# Fitting a helical minibinder to a greasy, acidic surface

A site that mixes hydrophobic side chains with aspartates poses a double problem: a binder must cover the nonpolar surface without stripping water from carboxylates that have no other partner. Here that site lay on the helices of a saposin B-type domain-containing protein from Tigriopus californicus. All structures and binding effects described, however plausible, were computed rather than measured.

Target sequence: MKTSAVFLLALVASTMAVPHHSNMKALSQARIDVFCDICQVLIQDLDDFITDDTTEGDILGFLENICVPLGLIGLEDICRSFIEEYGPDIIDQLVNENLSPSLLCGPQGLGICDA

Starting minibinder, 93 residues: SLKAMVKMQKDTAIDLKIVLNIMRNVLADAQNRLARMEAEGPDEHPEAMRETRELIRKTKAAMRKLGPQHRLYVHLYRKALPELRAQEAAENN

In silico complex, binder last:
Amino acid sequence: MKTSAVFLLALVASTMAVPHHSNMKALSQARIDVFCDICQVLIQDLDDFITDDTTEGDILGFLENICVPLGLIGLEDICRSFIEEYGPDIIDQLVNENLSPSLLCGPQGLGICDA
Amino acid sequence: SLKAMVKMQKDTAIDLKIVLNIMRNVLADAQNRLARMEAEGPDEHPEAMRETRELIRKTKAAMRKLGPQHRLYVHLYRKALPELRAQEAAENN
Repeated sequence: MKTSAVFLLALVASTMAVPHHSNMKALSQARIDVFCDICQVLIQDLDDFITDDTTEGDILGFLENICVPLGLIGLEDICRSFIEEYGPDIIDQLVNENLSPSLLCGPQGLGICDA
Repeated sequence: SLKAMVKMQKDTAIDLKIVLNIMRNVLADAQNRLARMEAEGPDEHPEAMRETRELIRKTKAAMRKLGPQHRLYVHLYRKALPELRAQEAAENN
């Protein structure tokens, strides 16, 4: 449903000349920051994607597709870990809960961001 | 079809907006981490500082490439949407 042809072309044209595996495991704080960074954008912008016909599977697929271009900055694996760990909970909170978006990523919600 | 093209342009613009917003947050946080590490002492965590500088460089480069693409697809969508609406109106008459 979602077209990614321009994403694929932009990724190929940009070249993935990323040094092999700047693995972010040694940067626990950087990983936590990236999870929070992604979460905050999703609560702000994800409803642009959601329609009456959008399923949970469509939303998860969209989220995973967003991780692909983050490979340009070496964050695809961290993004995929975020979606695996929190994707279903984010969808549940956005679709089935009316928690204020400003609270979703913080301690009252998912606890991904400090505040 | 014109409808499929307009949908692709809209969806691509949304995807680019979200990715660029994530990159903007990543960049700001990485710059803040680097400044903190420099203030604590550049010799305390040399590997982390090097990785953080590289993340900053890559993120700025990626945003320079994707920003114009986002603007292009927003422009294409805004141009094509009235054409689609006109086609749909003609088909319903």

On the binder's first helix, I18, V19, I22, M23 and V26 met the target's hydrophobic residues, while K17, N21 and R33 paired with its aspartates. The second helix lay against target L72, I73 and L75. Each variant was built on, and compared with, the best design so far, called the incumbent. All swaps were in the binder.

## K17R and N25A

With K17R and N25A, both in the first helix, predicted binding was improved. Arginine kept lysine's salt bridges to target D45 and D48. Alanine still rested against target D37 but gave up asparagine's hydrogen bond to its backbone. The binder shifted, bringing its D11 against target F49 and parting its V26 from target D37. Arginine's broad charged group or alanine's preference for helices may have helped, but neither was tested alone. This variant became the incumbent.

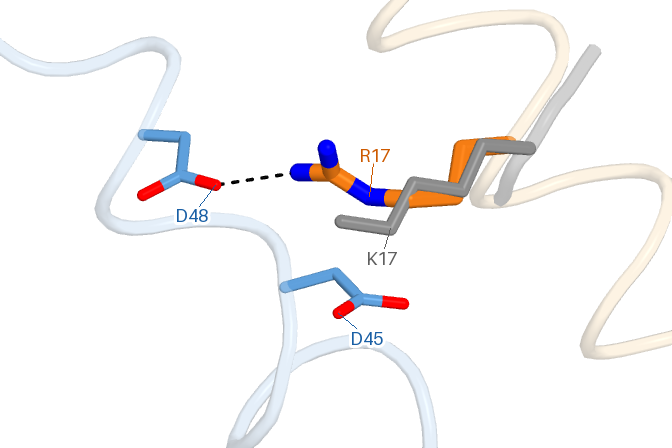
K17R beside target D45 and D48, with the old side chain gray, the new one orange and target residues blue. These views use one predicted model apiece and draw its polar contacts as dashes; the text counts only contacts that most of the models share.

## N21L and K58R

Computed binding went down sharply with N21L and K58R. Leucine preserved the contact with target V41 but could not hydrogen-bond to target D45. In the second helix, R58 settled against target I73, while a shift pulled binder I14 off target D48 and F49. Depriving a carboxylate of a polar partner was a plausible cost.

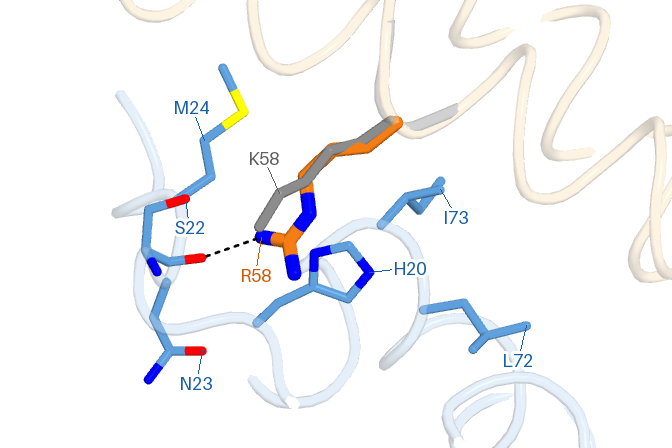
K58R near target H20, S22, N23, M24, L72 and I73, with the old binder laid onto the new pose.

## R17Y, M23I, D29Y and T52Q

The variant carrying R17Y, M23I, D29Y and T52Q was far inferior by the score. It could not be placed reliably on the target, so only the old contacts offered clues. Tyrosine lacked the charge that had paired R17 with target D45 and D48, and branched isoleucine may have lacked methionine's reach toward target L70 and I73.

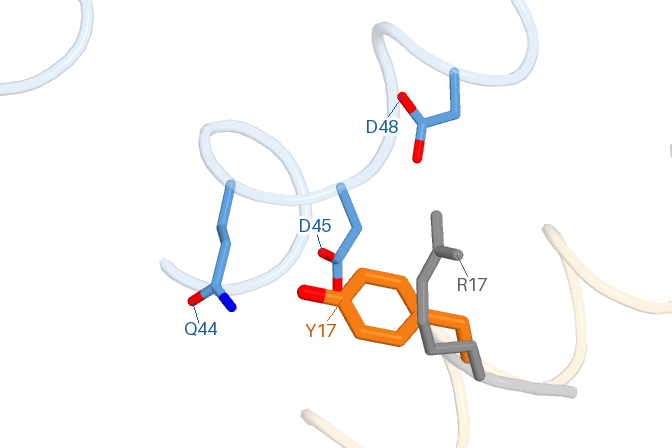
R17Y laid onto the earlier pose, with target Q44, D45 and D48.

## D11P, R17L, E47M and K58R

Together, D11P, R17L, E47M and K58R greatly reduced predicted binding. In a shifted pose, L17 had no lasting partner to replace the bridges to target D45 and D48. Position 11 left target F49 and only grazed F62, and proline, lacking a backbone NH, may also have disturbed the first helix. Contacts at binder positions 47 and 58 hardly changed.

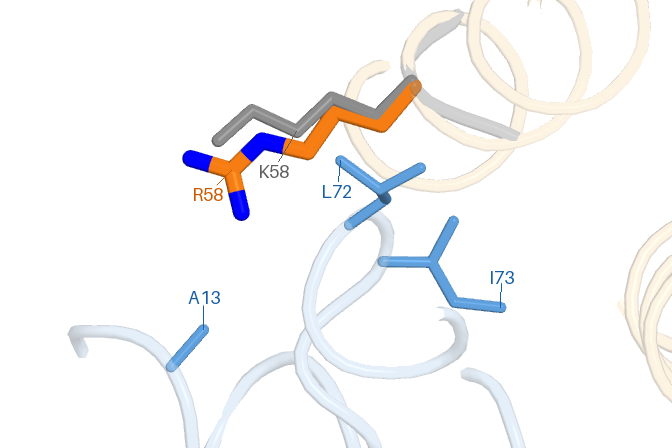
K58R near target A13, L72 and I73, with the old binder superposed on the new pose.

## I22F and E54D

I22F with E54D sent computed binding far down, leaving no dependable model of the complex. Binder I22 had nestled among target I38, V41 and L70, whereas E54 had no stable partner. A rigid aromatic ring was probably too bulky for this central position.

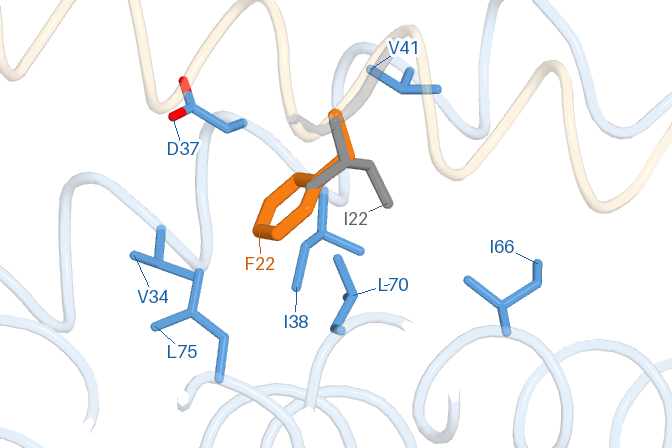
I22F on the earlier pose, among target residues including I38, V41 and L70.

## E47A and E51K

By the score, the pair E47A and E51K was much inferior. Neither second-helix position held a steady contact with the target before or after, so the contacts did not explain the result.

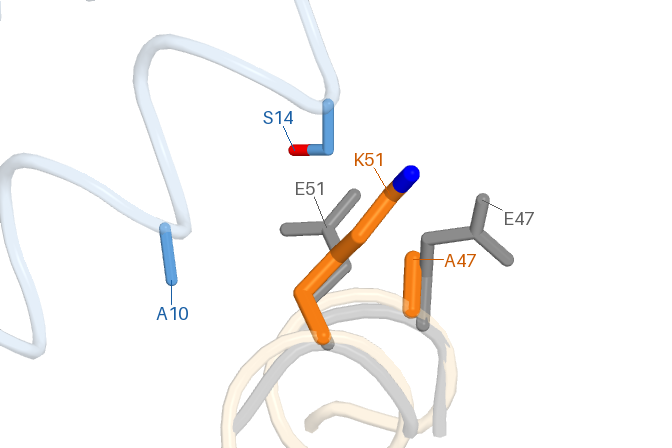
E51K and E47A with target A10 and S14, the old binder overlaid on the new pose.

## V26A and E54W

Predicted binding was strongly reduced by V26A and E54W, and the binder's placement became uncertain. Its V26 had leaned on target L75, so trimming it to a methyl group may have left a gap. The large tryptophan, at a position outside the steady interface, could also have contributed.

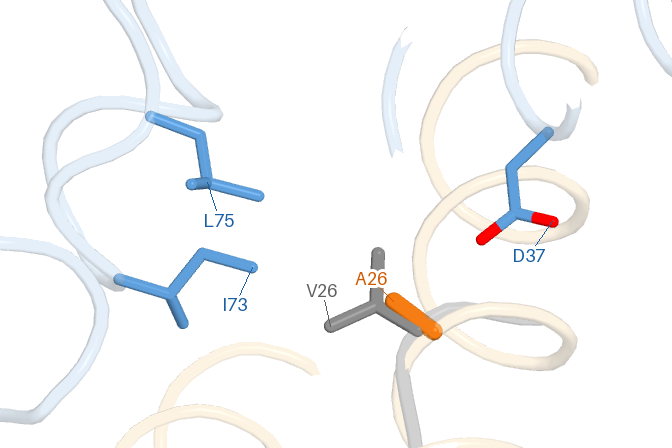
V26A on the earlier pose, with target D37, I73 and L75.

## D11Q and E51Q

After the swaps D11Q and E51Q, computed binding went down. Binder Q11 lay against target F49 as aspartate had, and Q51 only brushed target L27. Both swaps removed a negative charge, but the contacts showed no clear cause for the decline.

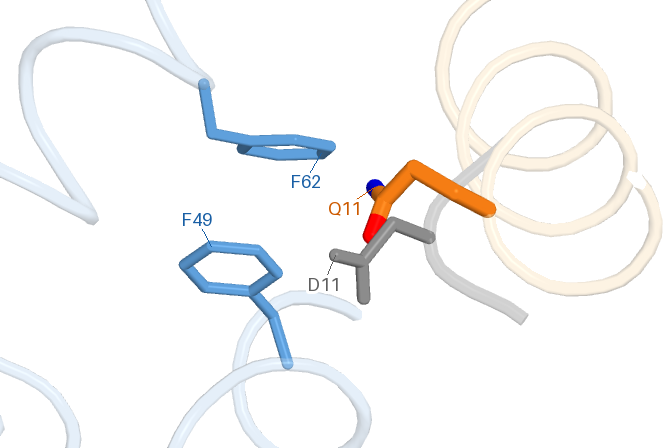
D11Q beside target F49 and F62.

## K10H and M23Q

Combining K10H and M23Q made a variant far inferior by the score, with no trustworthy bound arrangement. Binder K10 had merely skimmed target D48, but M23 had covered target L70 and I73. Glutamine is similar to methionine in length, yet its polar amide was probably a poor match for those nonpolar neighbors.

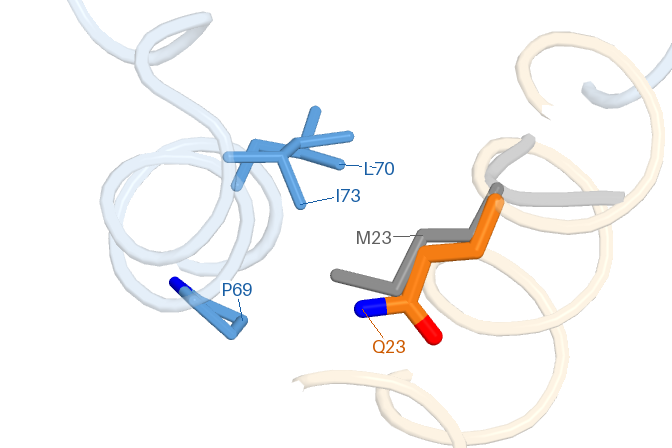
M23Q on the earlier pose, facing target P69, L70 and I73.

## D11N, I14S, I22V and L55K

Computed binding dropped steeply with D11N, I14S, I22V and L55K, and no reliable complex emerged. Binder I14 had met target D48, F49 and F62, while I22 had met target I38, V41 and L70. Shrinking both isoleucines likely removed too much hydrophobic surface, though the effects of the four swaps could not be separated.

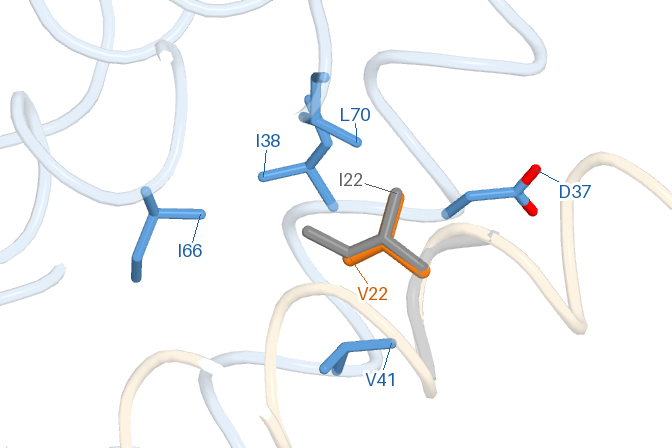
I22V on the earlier pose, with target D37, I38, V41, I66 and L70.

## M23Q and E47K

Pairing M23Q with E47K reduced predicted binding severely and left the pose unresolved. Binder E47 had held no lasting contact. The same outcome from M23Q with two different companions strengthened, without proving, the inference that target L70 and I73 needed a nonpolar partner.

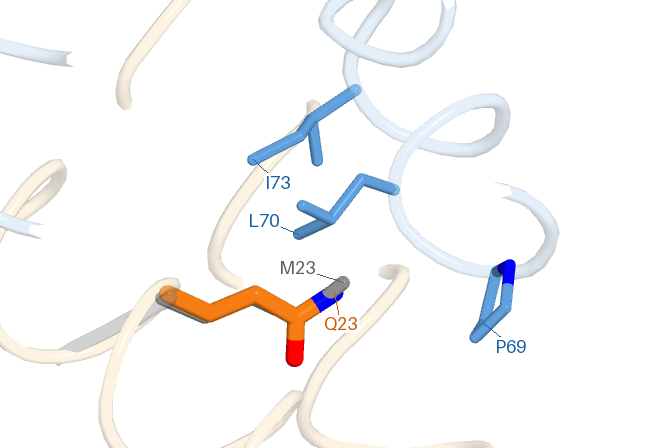
M23Q beside target P69, L70 and I73, with the variant laid onto the earlier pose.

## R17L, E47A, E51Y and K58L

The set R17L, E47A, E51Y and K58L proved far inferior by the score and gave no convincing placement. Of the replaced residues, only R17 had firmly engaged the target. Leucine could not reproduce its salt bridges to target D45 and D48, a likely penalty, although an earlier variant changed only at 47 and 51 had also fared badly.

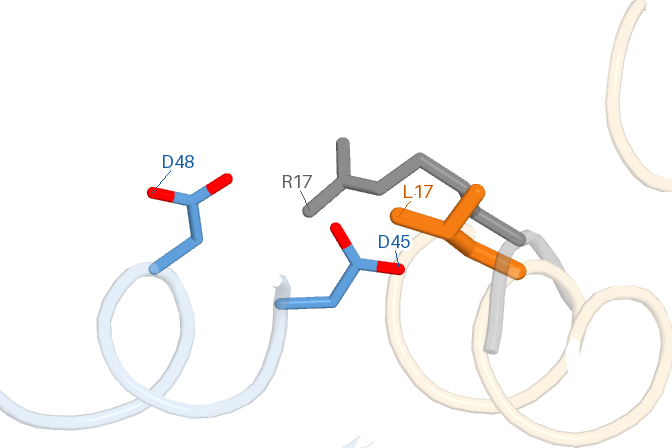
R17L on the earlier pose, with target D45 and D48.

## I14V and V26I

Predicted binding was reduced when I14V accompanied V26I. The larger I26 reached target I73 as well as L75, and binder R33 gained target A30. However, V14 lost hold of target D48, F49 and F62, binder R17 lost its bridge to target D45, and binder I18 left target V41. Losses at one end of the helix apparently outweighed gains at the other.

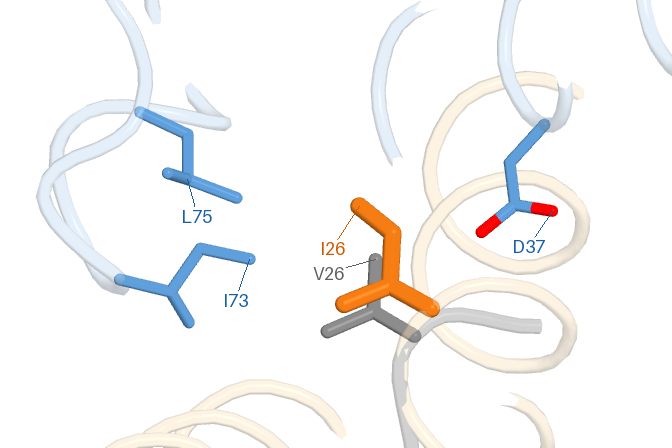
V26I beside target D37, I73 and L75.

## E54K and K58A

With E54K and K58A, computed binding went down. Binder A58 sat against target I73, and K54 lightly touched target H20. The pose moved, giving binder T12 a contact with target F7 and binder D15 contacts with target S4 and L8. Meanwhile, the bridge from binder R17 to target D45 broke, which may have mattered more than those additions.

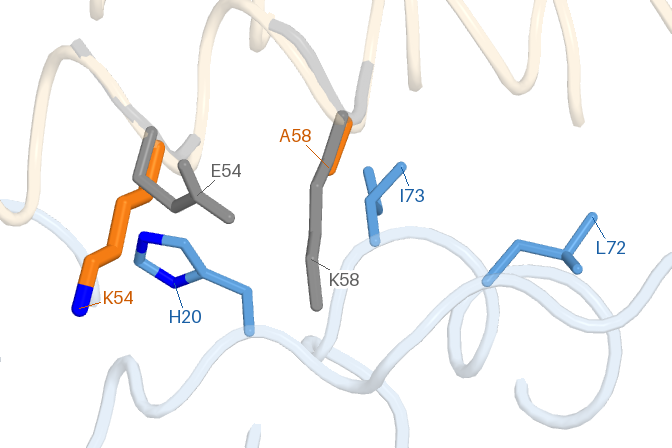
K58A and E54K near target H20, L72 and I73, with the old binder laid onto the new pose.

## R17F, V26Y, L55S and A62D

R17F, V26Y, L55S and A62D brought a large reduction in predicted binding, and the complex could not be modelled with confidence. Several mismatches were possible: phenylalanine removed the charge facing target D45 and D48, tyrosine added bulk beside target L75, and aspartate put a charge where alanine had met target L72.

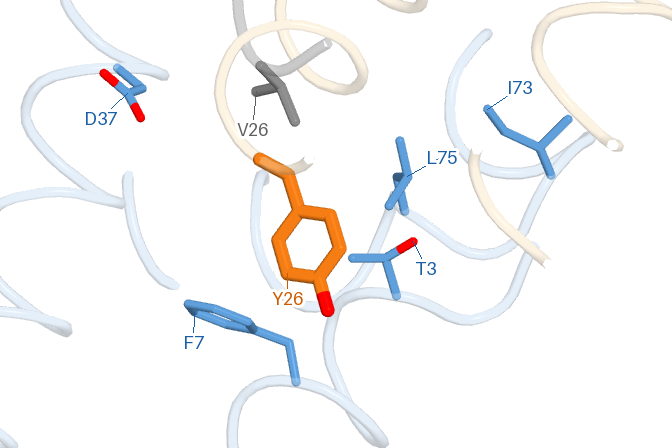
V26Y on the earlier pose, with target T3, F7, D37, I73 and L75.

## D11E and I18F

The variant with D11E and I18F was inferior by the score. Binder F18 kept target V41, L42, D45 and F62 as neighbors but traded I66 for F49. As the pose shifted, binder E11 lost target F49, and binder I14 lost target F49 and F62. The ring seemed to gain its new contact at the expense of nearby binder residues, and a restored backbone hydrogen bond from binder V26 to target D37 did not compensate.

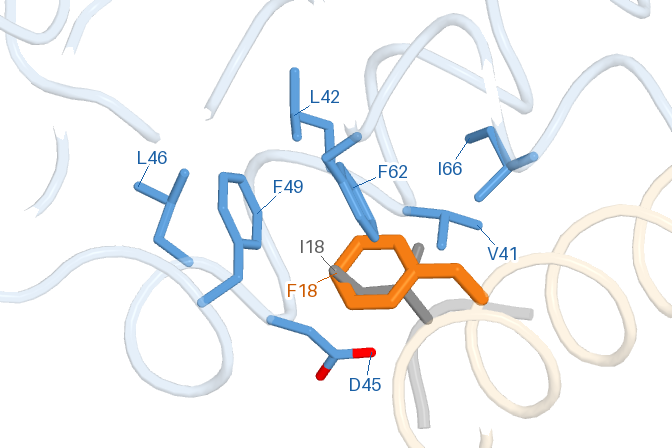
I18F among target V41, L42, D45, L46, F49, F62 and I66.

## D15G, H45Y, T52D and E83K

Computed binding went up with D15G, H45Y, T52D and E83K. In the first helix, D15 had pressed against target F62, whereas glycine only grazed F62 and I66, perhaps sparing the cost of holding a carboxylate against a nonpolar patch. Binder Y45, in the loop, brushed target S22, while D52 and K83 in the second helix had no stable partners. Binder V26 regained its backbone hydrogen bond to target D37, and binder D29 came against target D33. No single swap could be credited, and all four entered the new incumbent.

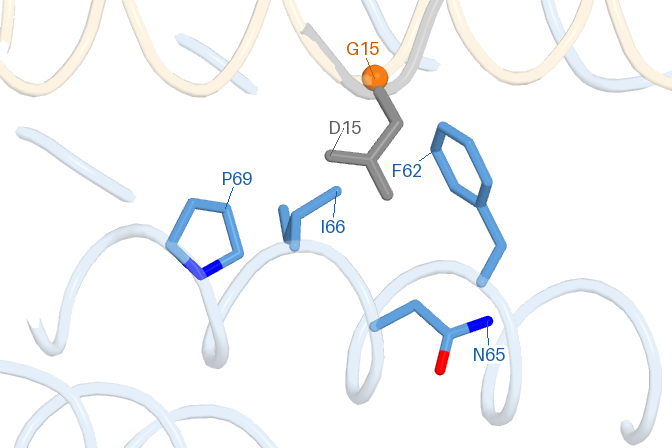
D15G beside target F62, N65, I66 and P69.

## The design with D15G, K17R, N25A, H45Y, T52D and E83K

This last incumbent was the best overall. It was far superior to the start by the score, and its interface was predicted with confidence.

Final sequence: SLKAMVKMQKDTAIGLRIVLNIMRAVLADAQNRLARMEAEGPDEYPEAMREDRELIRKTKAAMRKLGPQHRLYVHLYRKALPKLRAQEAAENN

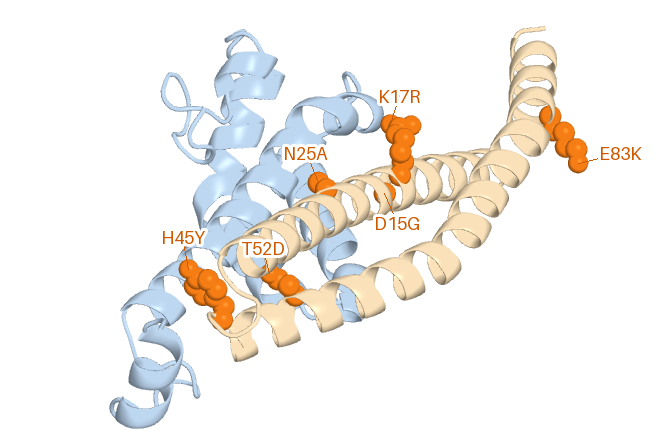
The whole final complex, with the target pale blue, the binder pale orange and side chains that differ from the start as orange spheres.

## What this target wanted from a binder

The predictions favored a stripe of medium-sized hydrophobic side chains along the first helix. Binder I14 covered target F49 and F62, I18 and V19 spanned target V41, F62, I66 and P69, and I22 sat among target I38, V41 and L70. Binder M23 and V26 continued onto target L70, I73 and L75, supported from the second helix by K58 on target I73 and by A62 and L66 on target L72.

They also favored polar partners for the target's acids: arginine at binder position 17 for D45 and D48, and asparagine at 21 for D45. Binder R33, never varied, bridged to target D33. Small residues were accommodated at binder positions 15 and 25.

Because swaps always came in groups, the cautions remained inferences. The predictions argued against removing the charge at binder position 17 or the hydrogen bond at 21, shrinking 14, making 23 polar, resizing 22 or 26, and placing an aromatic ring at 18. Even the binder's glutamates at 47, 51 and 54, outside the steady interface, could not be assumed free to change, since every variant that replaced one had lower predicted binding.